# A minibinder against mycobacterial acylphosphatase

The target is acylphosphatase from Mycobacteriaceae, a small enzyme that hydrolyses acyl phosphates. The site is a face of its beta sheet and the adjoining loops, met by two helices of an 87-residue minibinder. All structures and binding effects here are computed, not measured.

Target sequence: MSDIRLSAWVHGHVQGVGFRWWVRSRALELGLTGYAANTRDGRVHVVAQGDKAACEQLLARLNSGETPGRVDLVVDSWPESGEPISGFTER

Starting binder: SNNLTQDEIDQMEIRDLKDKVSRLVDLLFRWAKGEEKMSREEAIKTAKHVVKLLKTYVFLLRKFDQKKAKKYKKLRKKYKKYYKKLQ

Each variant is made from the best design so far, called the reference, and compared with it. The starting binder is the first reference.

## The sheet face and its neighbouring loop

Would the E13N variant bind the target more weakly than the reference, or more strongly? Far more weakly, the prediction says. In the reference, E13 on the binder's first helix lies against target W9, hydrogen-bonds to target H11 and forms a salt bridge with target R43. Asparagine is shorter and uncharged, so it probably cannot serve the same partners. No reliable bound arrangement emerges.

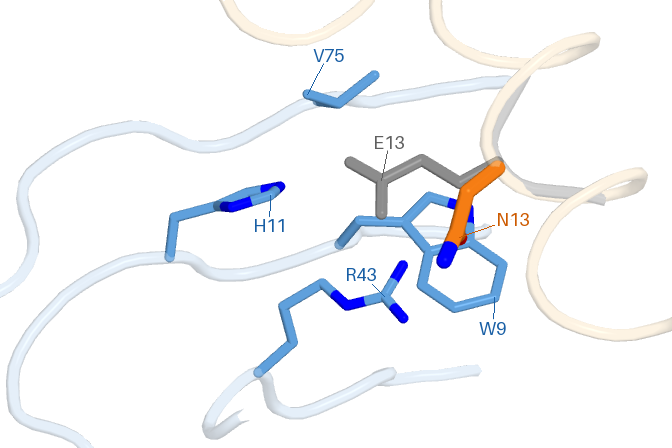
E13N overlaid on the reference pose, with the old side chain gray, the new one orange and target W9, H11 and R43 blue. Dashes in these pictures mark polar contacts in a single prediction; only those that persist from model to model count as bonds in the text.

Would you keep the variant with E13A and L53M, or drop it? Drop it; predicted binding suffers badly. Alanine removes the carboxylate that engages target H11 and R43, while methionine replaces a second-helix leucine resting on target L73. The complex cannot be modelled with confidence, and this pair alone does not separate the two effects.

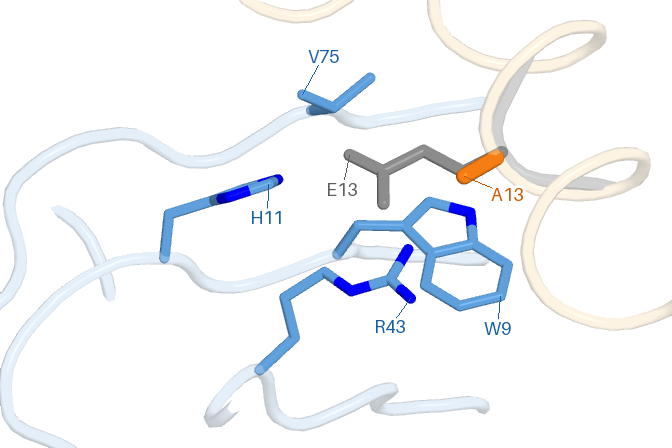
E13A overlaid on the reference pose, near target W9, H11 and R43.

What impact do M12G and D16M have on binding strength? Computed binding strength falls sharply. Binder M12 and D16 both lie against target W9, and D16 also hydrogen-bonds to target S7, W9 and S77. Glycine offers no side chain and tends to loosen a helix, while methionine is a poor hydrogen-bonding partner. Either could explain why the binder's placement becomes uncertain.

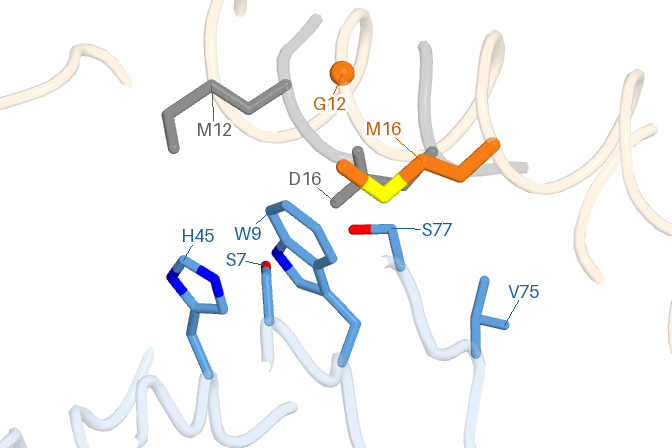
D16M and M12G, with target S7, W9 and S77.

Do Q6E and L17A disrupt the binder's association with the target? Yes, modelled association is severely disrupted. Binder Q6 only grazes target R40, D41 and R43, whereas binder L17 makes a hydrophobic contact with target V75. Alanine may leave a gap there, but with two substitutions and no dependable structure, this variant cannot settle the cause.

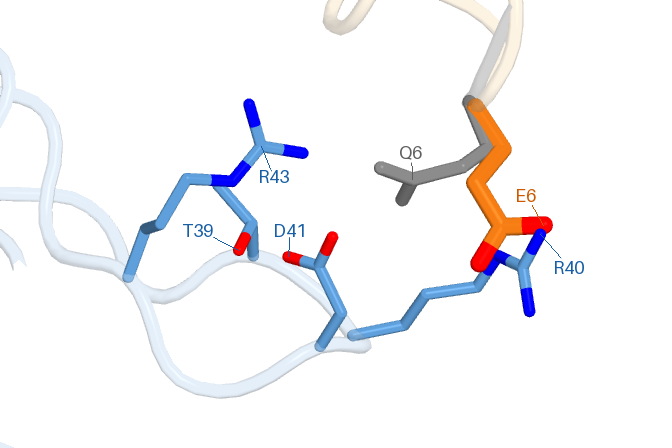
Q6E overlaid on the reference pose, beside target R40, D41 and R43.

Is the variant with D10Q and T56M predicted to be the better binder? No, it is predicted to be much worse. Neutral glutamine relieves the like-charge pairing of binder D10 with target D41, but gives up the salt bridge to target R43. Methionine adds bulk where binder T56 just reaches target H11 and L73. Lost attraction and crowding are both plausible, and no trustworthy pose distinguishes them.

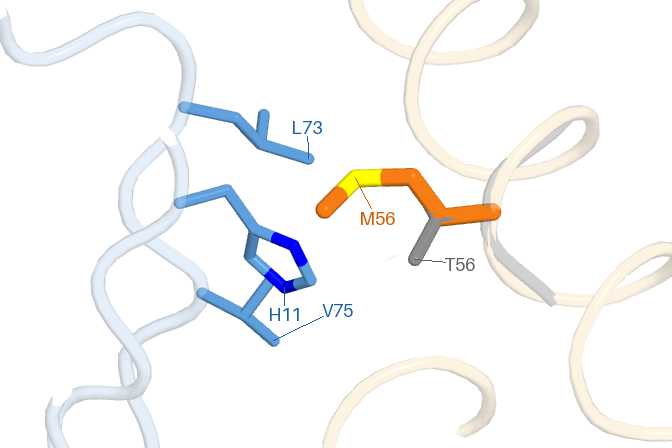
T56M overlaid on the reference pose, near target H11, L73 and V75.

Do Q6W and D10W improve binding to the target? No, they are expected to make it far worse. Two large aromatic rings replace polar side chains facing the target's charged R40, D41 and R43, and position 10 can no longer form its salt bridge. The rings may suit this polar patch poorly, though the binder's position is too uncertain to tell.

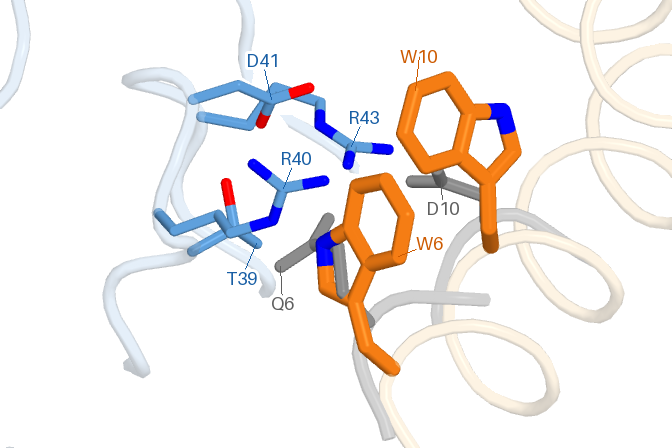
Q6W and D10W overlaid on the reference pose, beside target R40, D41 and R43.

Would the variant with E13Q and K63R bind more weakly or more strongly? Much more weakly, by prediction, and without a well-defined pose. Binder K63 has no lasting target contact, and arginine preserves its charge, so suspicion falls on E13Q. Glutamine matches glutamate's length but cannot form a salt bridge with target R43, which suggests that reach alone is insufficient.

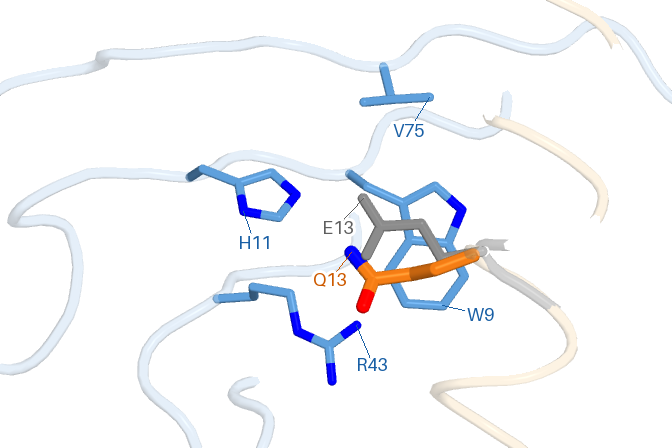
E13Q overlaid on the reference pose, near target W9, H11 and R43.

Would you keep L53M on its own, or drop it? Drop it; computed binding suffers. The binder's leucine rests on target L73, whereas methionine settles against target V75. Elsewhere, binder R23 loses its hydrogen bond to the backbone of target D76. Branched leucine may fit this surface better than flexible methionine, although the contacts give no decisive reason.

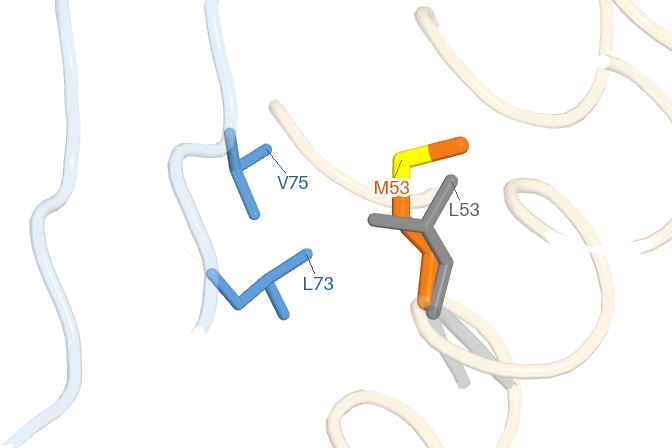
L53M, with target L73 and V75.

How does E13W affect binding strength? Predicted strength decreases greatly, and no convincing complex is found. Tryptophan brings a bulky, neutral ring to the spot where glutamate meets target W9, H11 and R43. Variants with asparagine, alanine, glutamine and tryptophan here all fare badly, which points to a need for glutamate's charge, probably together with its shape.

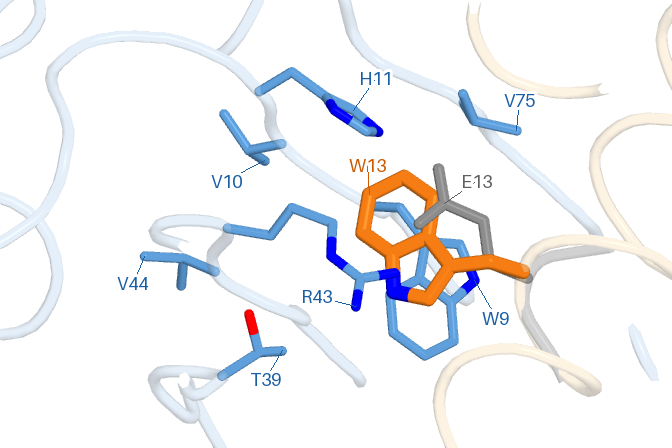
E13W overlaid on the reference pose, among target W9, H11, T39 and R43.

## The rim of the site

Does Q6E alone disrupt association with the target? No, it is predicted to promote association, and this variant becomes the reference. Where glutamine only skims the surface, glutamate lies against target R40 and hydrogen-bonds to its backbone. Binder D7 and D10 also gain salt bridges to R40, although binder R23 loses its bond to the target's D76 backbone. Extra negative charge plausibly suits the target arginine. The result also implicates L17A in the earlier poor showing of Q6E with L17A.

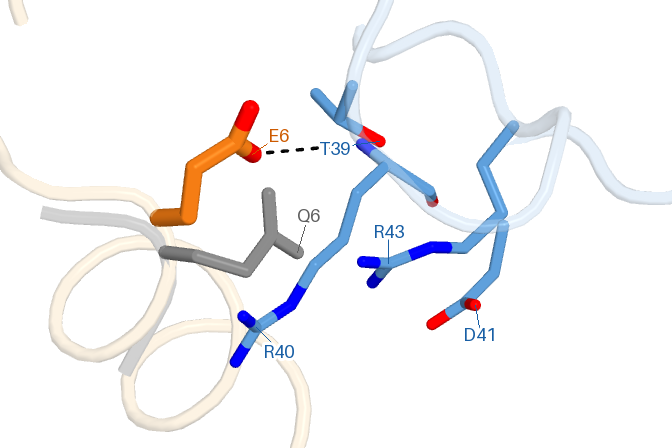
Q6E, with target T39, R40, D41 and R43.

Is the K20S variant predicted to be the better binder? Yes, and K20S joins Q6E in the reference. Lysine's salt bridge with target D76 gives way to a hydrogen bond from serine to that residue's backbone. Binder R23 now takes up a salt bridge and a backbone hydrogen bond with D76, and binder D19 bonds to target S77. The small side chain may let its neighbours approach this strand, apparently outweighing the loss of the salt bridges to target R40 and of binder L53's contact with target L73.

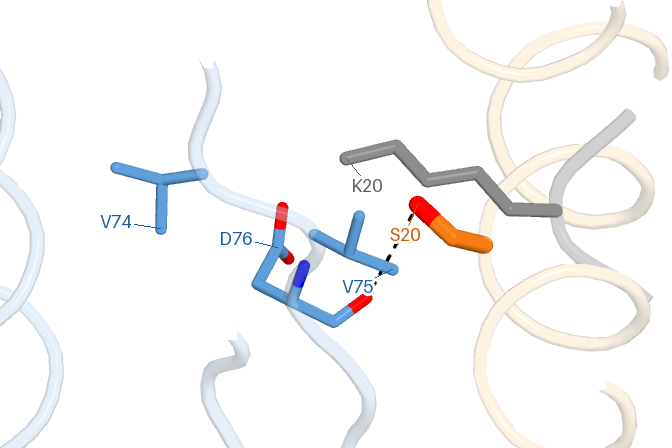
K20S, with target V74, V75 and D76.

Do L24H and T56V improve binding? Yes, modelled binding improves, and both are carried into the reference. Binder L24 has no steady contact, and histidine only brushes target D76. At position 56, valine swaps threonine's hydroxyl for a methyl group and turns a glancing contact with target H11 into real packing. Binder R23 meanwhile moves its bonding from target D76 to the backbone of target W78. Valine looks the likelier contributor, but neither substitution is tested alone.

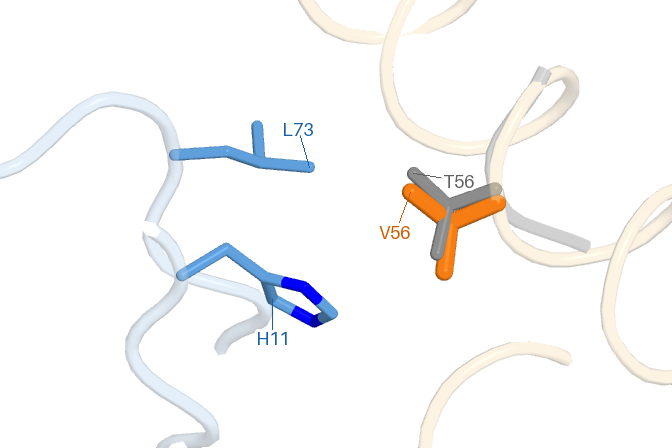
T56V, with target H11 and L73.

## The helices along the strands

Would the variant with L17F and V56I bind more weakly than the reference, or more strongly? It is expected to bind far more weakly. Binder L17 sits on target V75, and binder V56 on target H11. Both replacements stay hydrophobic but grow larger, so one or both may overfill the available space. The resulting pose is too doubtful to confirm this.

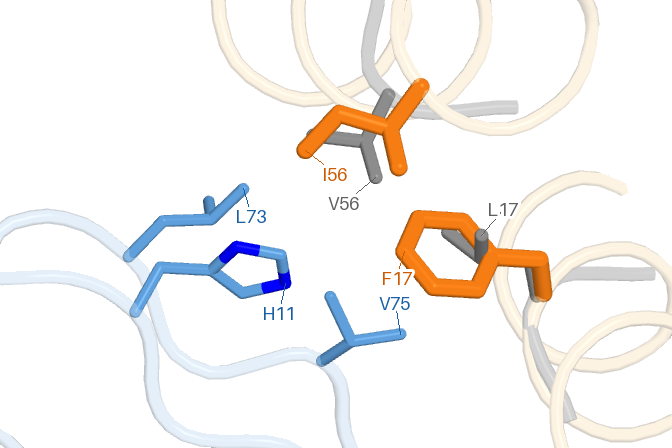
L17F and V56I, with target H11, L73 and V75.

Would you keep the variant with E6Q and D16A, or drop it? Drop it; predicted binding weakens. Position 6 trades packing against target R40 for a hydrogen bond to target D41. Alanine at 16 loses the hydrogen bonds to target S7, W9 and S77 and scarcely reaches the surface. Nearby, binder D19 loses its bond to S77, while binder S20 and R23 gain bonds to target D76. Both substitutions may cost something, since E6Q reverses an earlier gain.

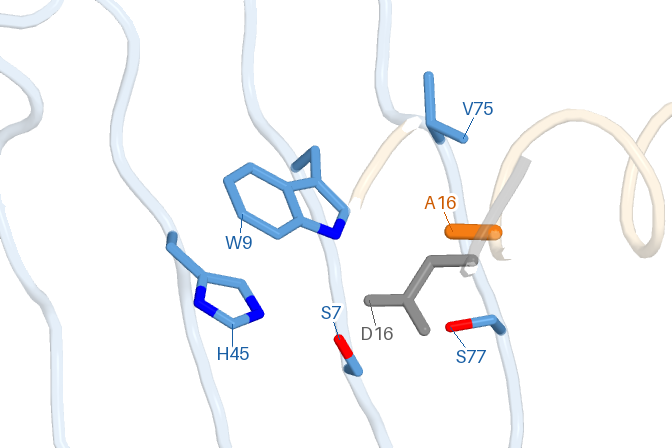
D16A, with target S7, W9, V75 and S77.

What does D10L do to binding strength? Computed strength decreases. Aspartate forms a salt bridge with target R43 despite lying near the negative target D41, whereas leucine finds no lasting partner. Binder I9 also loses contact with target T39. The attraction to R43 seems to be worth more than relief from the neighbouring like charge.

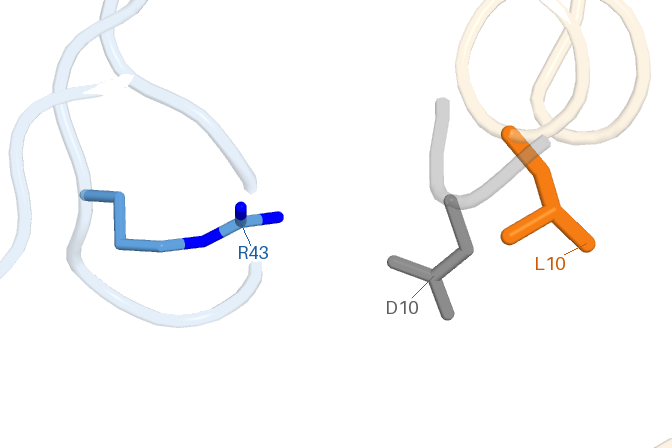
D10L, with target R43.

## Around target S77 and W78

Does D19E disrupt association with the target? No, predicted association is about the same, and the reference retains D19. Either acid hydrogen-bonds to target S77 and the backbone of target W78, which probably explains why the extra length is tolerated. Binder R23 leaves W78 for a salt bridge and a backbone hydrogen bond with target D76, apparently an even trade.

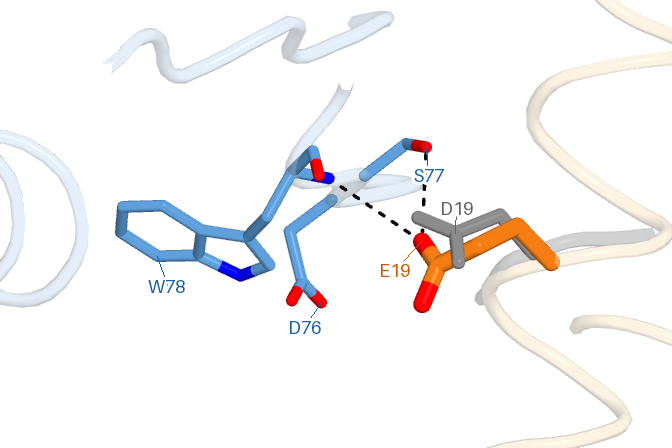
D19E, with target D76, S77 and W78.

Is the D16F variant predicted to be the better binder? No, it is predicted to be far worse. Phenylalanine still lies against target W9 and S77 but cannot make aspartate's hydrogen bonds. Binder I9 also comes away from W9, and binder D19 from S77, suggesting that the ring displaces its neighbours. New salt bridges from binder D7 and D10 to target R40, and a contact between binder F59 and target D41, do not compensate.

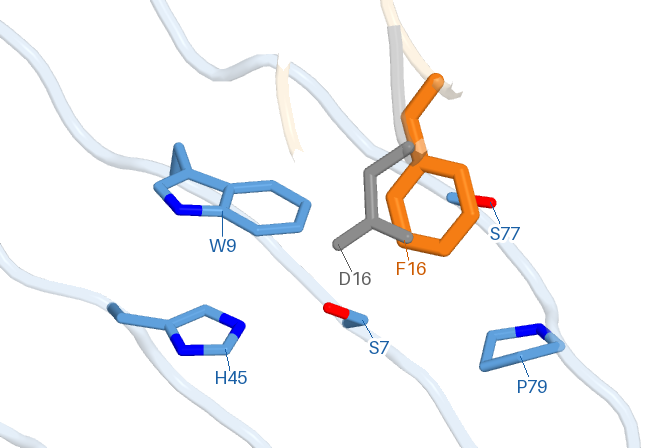
D16F, with target S7, W9, H45 and S77.

Does D16N improve binding to the target? No, it makes modelled binding worse. Asparagine is nearly aspartate's size and preserves both the packing and the hydrogen bonds to target S7 and W9. The bond to target S77 disappears, however, as does binder R23's bond to the target's W78 backbone. This spot seems to prefer a carboxylate, whose oxygens can both accept hydrogen bonds.

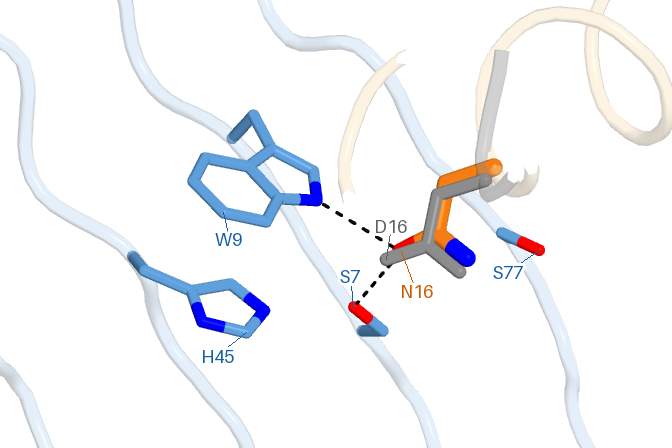
D16N, with target S7, W9, H45 and S77.

Would the R23Y variant bind more weakly or more strongly? More weakly, according to the prediction. Arginine lies along target W78 and hydrogen-bonds to its backbone, while tyrosine makes no sustained contact. Binder D19 also loses its hold on target S77 and W78, so the long, flexible arginine may help secure this whole end of the interface.

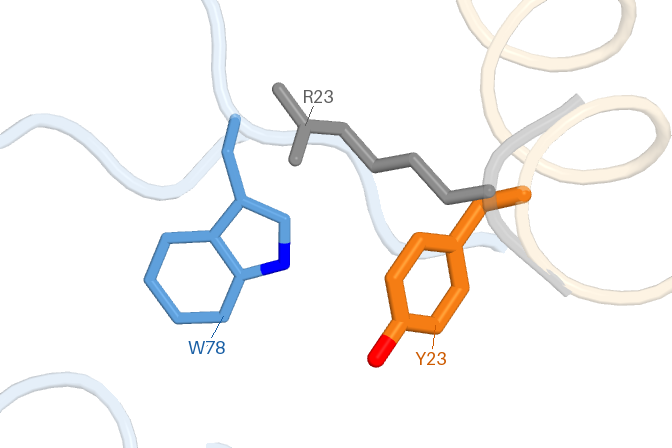
R23Y, with target W78.

## The interface as a whole

The best design overall carries Q6E, K20S, L24H and T56V. It is predicted to bind far better than the starting binder, and its interface is modelled with confidence.

Final sequence: SNNLTEDEIDQMEIRDLKDSVSRHVDLLFRWAKGEEKMSREEAIKTAKHVVKLLKVYVFLLRKFDQKKAKKYKKLRKKYKKYYKKLQ

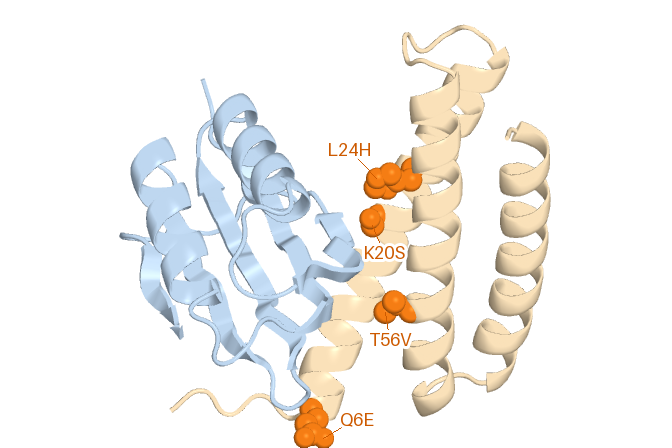
The final complex, with the target pale blue, the binder pale orange and side chains that differ from the start as orange spheres.

What does this target want from a binder? The predictions favor a first helix that surrounds target W9 with binder I9, M12, E13 and D16. The two acids appear especially demanding: glutamate at 13 reaches target H11 and R43, and aspartate at 16 bonds to target S7, W9 and S77. Acids are also favored at binder position 6, beside target R40, and position 10, beside target R43.

Toward the target's D76 to W78 stretch, the predictions favor either acid at binder position 19, a small serine over lysine at 20, and arginine at 23. Moderately sized hydrophobic side chains complete the face, with binder L17 and L53 on target V75 and binder V56 on target H11, though valine's benefit is seen only alongside binder H24. The changes to avoid are neutralizing the acids at 10, 13 or 16, placing aromatic rings at these polar contacts or at 23, and probably shrinking or enlarging the leucine at 17.